Nanobody substitutions against a bacterial carrier domain

The target was a carrier domain-containing protein from Pseudomonadota: MNENTVGTHTIDEIILIISEVLQLSDRVRQRMTAETQLLGAVPEFDSMAVVSVITALEEHYGFVIDDDEVEASTFETVGSLVDFVNGKLL

The starting nanobody, numbered sequentially along the chain, was: QVQLQESGGGLVQAGGSLRLSCAASGSISFSRLAGWYRQAPGKQRELVAHSLGRLFMIYADSVKGRFTISRDNAKNTVYLQMNSLKPEDTAVYYCNAYARPKGGGYETYWGQGTQVTVSS

Modelled complex:
Amino acid sequence: MNENTVGTHTIDEIILIISEVLQLSDRVRQRMTAETQLLGAVPEFDSMAVVSVITALEEHYGFVIDDDEVEASTFETVGSLVDFVNGKLL
Amino acid sequence: QVQLQESGGGLVQAGGSLRLSCAASGSISFSRLAGWYRQAPGKQRELVAHSLGRLFMIYADSVKGRFTISRDNAKNTVYLQMNSLKPEDTAVYYCNAYARPKGGGYETYWGQGTQVTVSS
């Protein structure tokens, strides 16, 4: 399996998951990039959104996220979340 | 059945301190998110603090530096240490948890609330 190919598709999947959890419009979803800020940047991305995203990631990828693996910096941007998920997939 | 029970509320002078406790009873295997909201008369319920695991705490701006959330997972209890209390902290404080009962999925639970009154 090509790790680079998995990483590229992962950002698109994570953007979709975030969009579904927060019920974002297609326009907002299509503007998201690795640099898009999350926690603390928009009102919808509150602490309940964090746990909903974690739950959705576990369900989508089939892994378990321990609470002590997660820091505030994990949810700083889309890119930081992608990096975390790529680490779990290896 | 899962229940959250708050305690530690009461009347306190401005500048004083209180420690709130919230104990979970029933068959809870783990609480992923636990915390506190408050509601003053005529106002909407607002977040005070959340704890996600042991590494990650979120506080309302109005309480940062004065309130500290902590957890004792062995006792299924979350605490709110409230220092330097102000009259505007007067509210009913509600414990909240996003937790998984044994044999179930994650659900949101609320306590009945405890009154905190800060006199000037």

Nothing was tested at the bench, so every structure and every effect on binding is a model's prediction.

Round 1 tried R32A in the binder's CDR1. The arginine had no assignable contacts, since the starting nanobody could not be placed reliably. With R32A, the binder was predicted to grip the target worse. Its placement was just as uncertain, leaving no structural explanation.

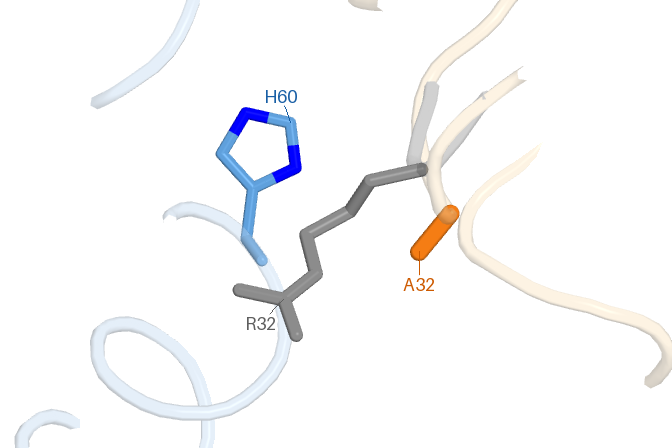
R32A near target H60, with the old binder laid onto the new pose (old side chain gray, new one orange, target residues blue). In every panel, a dashed line is a polar contact in that particular model; only those that persist from model to model count as bonds in the text.

Round 2 tried I58F in CDR2, again without known contacts for the old residue. The substitution was predicted to benefit binding and was kept. A defined complex now emerged, with F58 against target S47 and V50. The broad ring probably covered that surface better than isoleucine could.

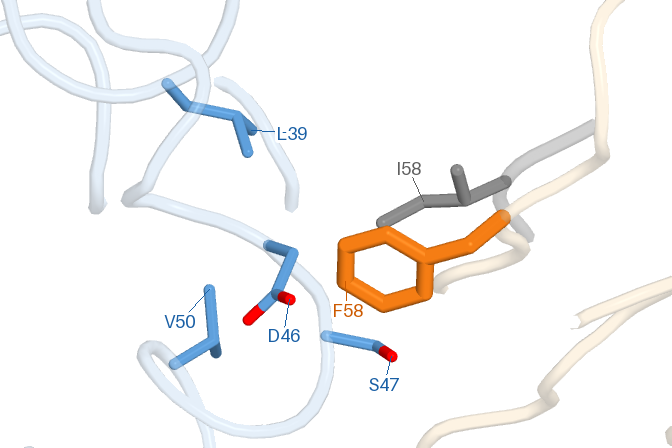
I58F with target L39, D46, S47 and V50.

Round 3 combined R32S, L33P and Y98W. Binder R32 had touched target V51 and D67, formed salt bridges with E58 and D67, and hydrogen-bonded to the I65 backbone. Binder L33 had rested on target S47 and V51, and Y98, in CDR3, on target M48 and V51. Relative to the best design so far, predicted binding deteriorated sharply. No reliable pose remained. Serine cannot replace those salt bridges, though proline or tryptophan may also have hurt.

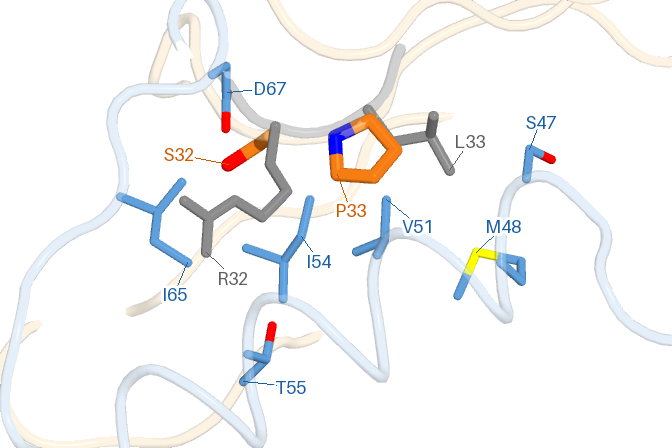
R32S and L33P laid onto the earlier pose, with target S47, V51, I65 and D67.

Round 4 tried R32Y, L33D and Y106N, replacing the same CDR1 pair and a tyrosine that only grazed target T55. Under these substitutions, computed affinity moved far downward. The docking became uncertain, plausibly because a positive charge was lost near the target's acids and a negative one arrived beside its V51.

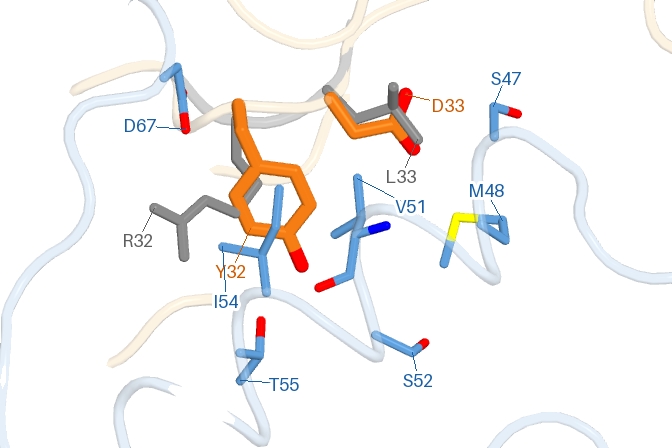
R32Y and L33D laid onto the earlier pose, with target S47, V51 and D67.

Round 5 tried L52Q, where the CDR2 leucine had leaned on target V50 and D67. For this variant, the predicted strength of binding shrank greatly. The model no longer settled on a complex, suggesting that a polar amide suited this partly greasy spot poorly.

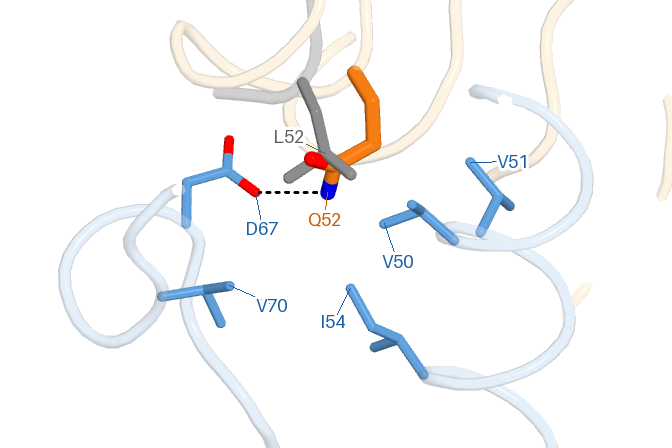
L52Q with target V50, V51, I54 and D67.

Round 6 tried R32E, L33V and Y98L, at the binder positions clustered around target V51. With these, the binder was expected to grip far worse. Its pose was lost. Glutamate would probably be repelled by target E58 and D67, but its effect was not isolated.

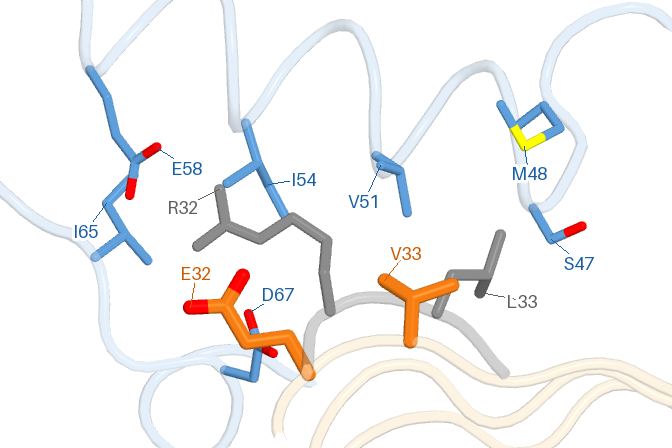
R32E and L33V laid onto the earlier pose, with target V51, E58 and D67.

Round 7 tried F56L in CDR2, where the ring had contacted target L39, V50, E71, A72 and F75. The change was predicted to be beneficial and joined I58F in the best design so far. L56 kept target E71, A72 and F75, while binder F58 now reached target L39. The smaller side chain may have let its neighbor settle in.

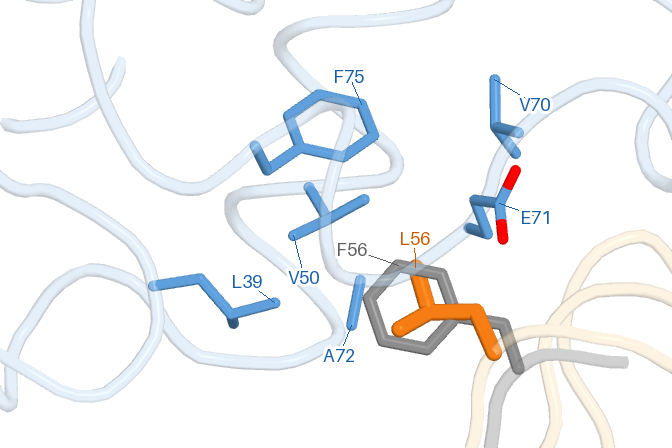
F56L with target L39, V50, E71, A72 and F75.

Round 8 combined R32V, G53Y and Y98F. Binder R32 still bridged to target E58 and D67, G53 brushed target D67 and D68, and Y98 lay on target V51. Modelled binding deteriorated badly. No dependable arrangement was found, and either the missing charge or a bulky ring in place of glycine could account for that.

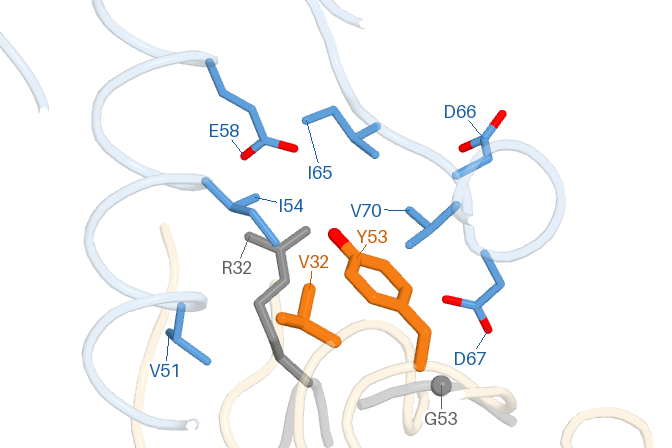
R32V and G53Y with target V51, E58, D67 and V70.

Round 9 tried R32Y, L52E and L55F. Alongside the arginine's salt bridges, binder L52 had touched target I54 and D67, and L55 target D68. Predicted affinity moved steeply downward. The binder could not be placed with confidence, perhaps because removing a positive charge and adding a negative one both disfavored this acidic patch.

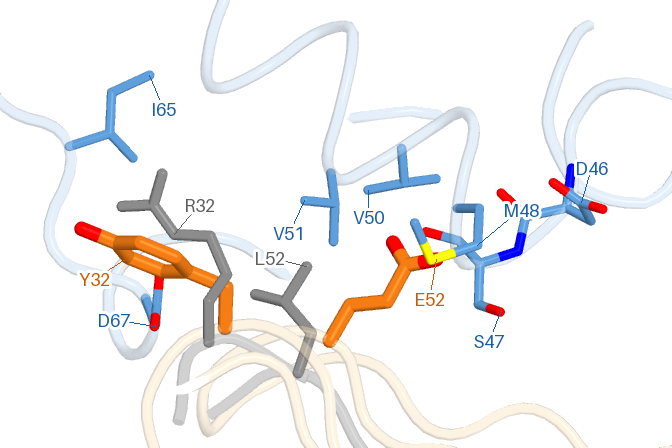
R32Y and L52E laid onto the earlier pose, with target V50, V51 and D67.

Round 10 returned to R32A alone, now with the arginine engaging target V51, E58, I65 and D67. The computed strength of binding shrank greatly. A pose survived, but A32 retained only target V51, and binder R54 lost its backbone hydrogen bond to target D68. New nonpolar contacts from binder L52 and L56 apparently could not make up for the arginine's polar ones.

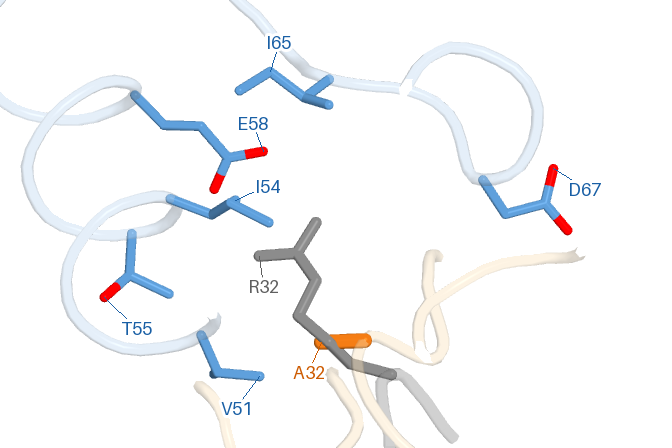
R32A with target V51, E58, I65 and D67.

Round 11 tried G53A, at the glycine skimming target D67 and D68. With this added methyl group, the binder was predicted to grip far worse. The complex became undefined. Such light contacts did not explain it, but the loop may have needed glycine's small size or backbone freedom.

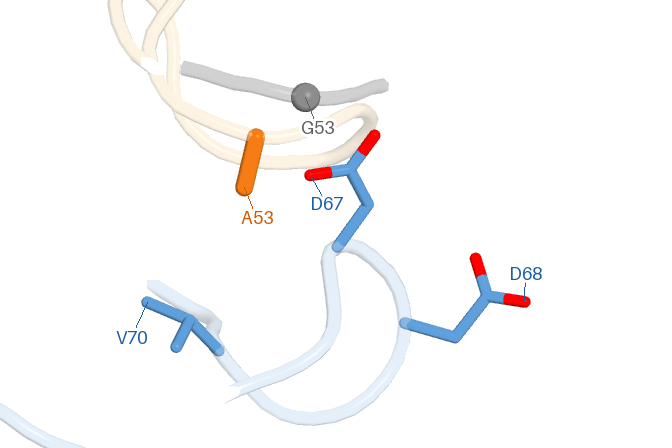
G53A with target D67, D68 and V70.

Round 12 combined L52V, L55R and R100K. Binder L52 had contacted target I54 and D67, L55 had met target D68, and R100 in CDR3 had no lasting contact. The set was predicted to be strongly beneficial, and all three were carried forward. V52 sat on target S47 and V51, R55 formed a salt bridge with target E71, and K100 still made no consistent contact. Binder R54 gained a backbone-to-backbone hydrogen bond with target D67, while R32 traded D67 for I54. Better charge matching and a compact hydrophobe were plausible causes, though no substitution could be credited alone.

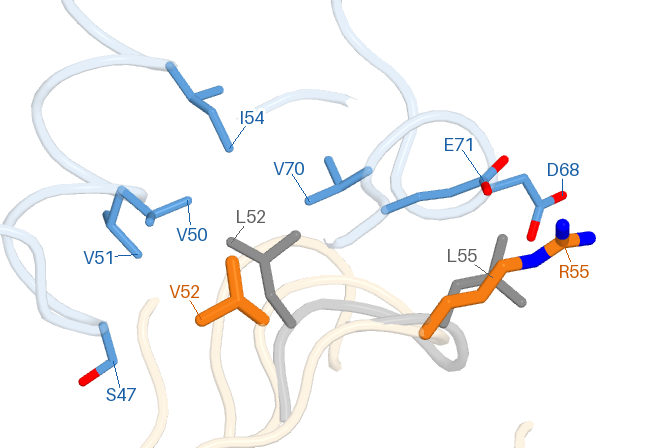
L52V and L55R with target S47, V51, D68 and E71.

Round 13 tried L33R, G53P and L56F. Binder L33 had touched target V51, G53 had grazed target D67 and V70, and L56 had nestled among target L39, V50, V70 and A72. Against the new best design, predicted binding deteriorated sharply, with no trustworthy pose. Losing the glycine and restoring the ring echoed rounds 11 and 7, and a charge beside target V51 was also suspect.

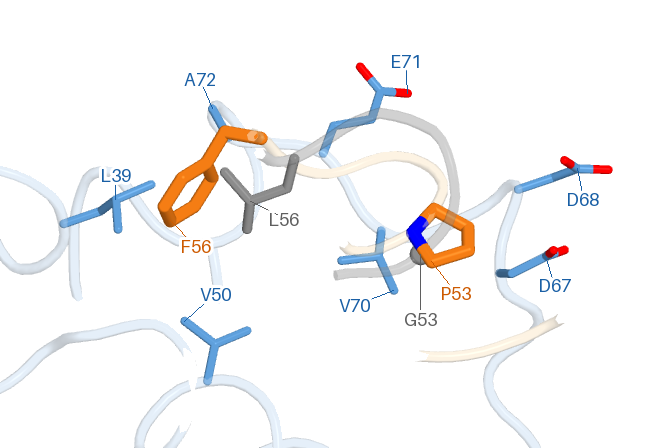
L56F and G53P laid onto the earlier pose, with target L39, V50, D67, V70 and A72.

Round 14 tried Y98L, where the tyrosine rested on target V51. Computed affinity hardly moved, and tyrosine was retained. L98 only brushed that valine, while binder F30 picked up target D67 and L33 picked up target M48. The ring seemed dispensable, or those contacts compensated for it.

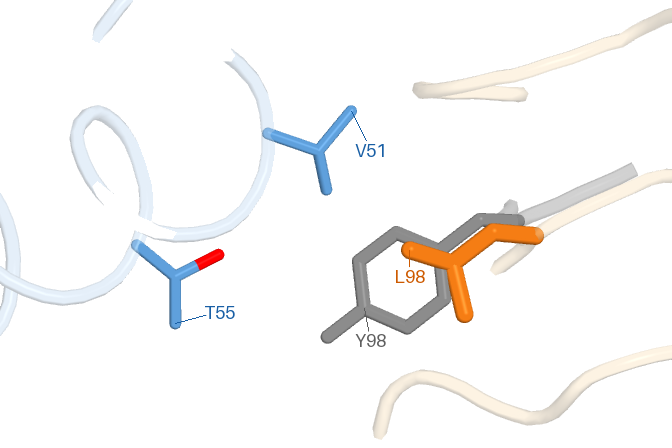
Y98L with target V51 and T55.

Round 15 tried R32A again, the arginine now lying across target V51 and I54, salt-bridged to E58 and hydrogen-bonded to the I65 backbone. The predicted strength of binding shrank. A32 scarcely reached target V51, although binder F30 and N73 found contacts around target D67. These may have softened the loss, which was smaller than in round 10.

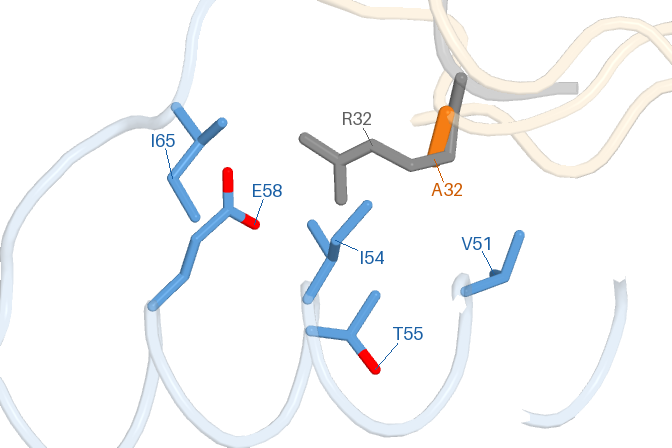
R32A with target V51, I54, E58 and I65.

Round 16 combined L33V, L56I and F58W. Binder L33 had sat on target V51, L56 among target L39, V50, V70 and A72, and F58 on target L39, D46 and S47. With these, the binder was expected to grip far worse, and its placement became unreliable. All three residues stayed hydrophobic, so shape was the likelier problem, though the culprit was unclear.

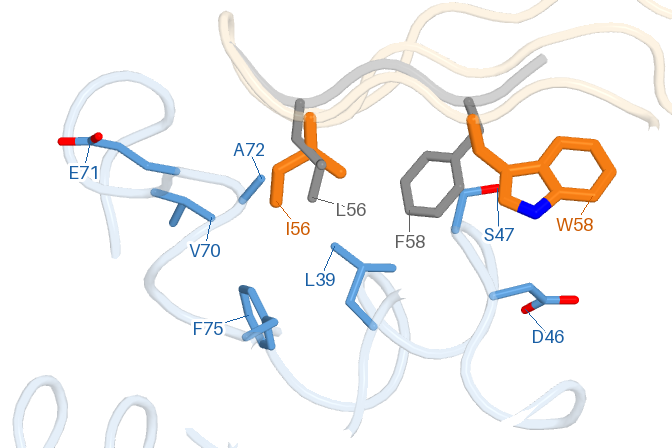
L56I and F58W with target L39, D46, S47, V70 and A72.

Round 17 tried F58L alone, replacing the ring that covered target L39, D46 and S47. It was predicted to be highly detrimental. L58 held target L39 and S47 but lost D46. As in round 2, a flat aromatic face seemed to fit better than a branched aliphatic chain.

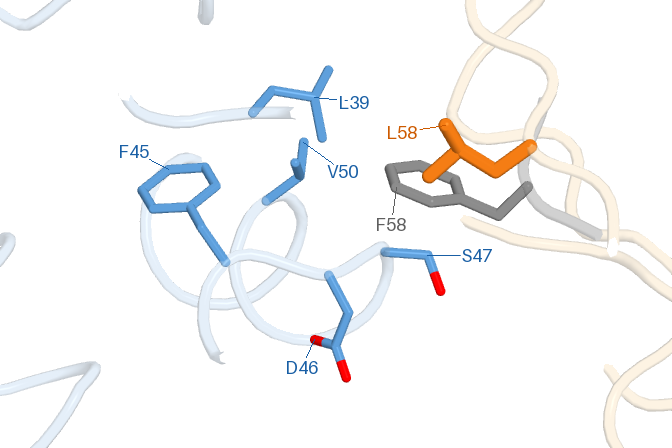
F58L with target L39, D46 and S47.

Round 18 combined R32Q, F58I and Y98R. Binder R32 had bridged to target E58, F58 had covered target L39, D46 and S47, and Y98 had met target V51. Modelled binding deteriorated greatly. Q32 managed only a hydrogen bond to target E58, I58 kept only target S47, and R98 still touched target V51. A new salt bridge from binder R54 to target D67 apparently did not offset the changes at 32 and 58, the likeliest causes given earlier rounds.

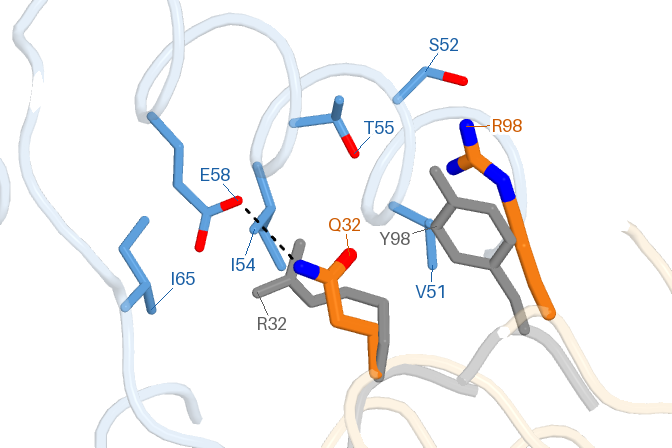
R32Q and Y98R with target V51, I54, E58 and I65.

The best design overall came from round 12, carrying L52V, L55R, F56L, I58F and R100K. It had a confidently modelled interface and was predicted to bind far better than the starting nanobody: QVQLQESGGGLVQAGGSLRLSCAASGSISFSRLAGWYRQAPGKQRELVAHSVGRRLMFYADSVKGRFTISRDNAKNTVYLQMNSLKPEDTAVYYCNAYAKPKGGGYETYWGQGTQVTVSS

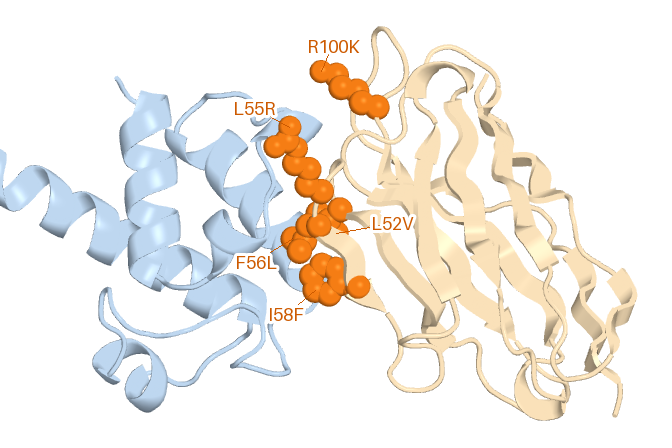
The whole final complex, with the target pale blue, the binder pale orange and side chains that differ from the start as orange spheres.

For this target, the predictions favored fitted hydrophobes bordered by positive charges, mostly from CDR2. In the nonpolar center, that meant phenylalanine at binder 58 over target L39, D46 and S47, leucine at 56 among target L39, V50, V70 and A72, and a hydrophobe such as valine at 52 beside target S47 and V51. Binder H50 hydrogen-bonded to target S47, and L33 and Y98 met target V51, though neither H50 nor L33 was tested alone and leucine served about equally at 98.

Along the acidic edge, the predictions favored arginine at binder 32, reaching target E58 and the I65 backbone. Binder R54 and R55 paired with target D68 and E71, but their separate contributions were not established. The changes to avoid were removing R32, replacing G53, putting a polar residue at 52, restoring phenylalanine at 56, and trading the ring at 58 for leucine or isoleucine.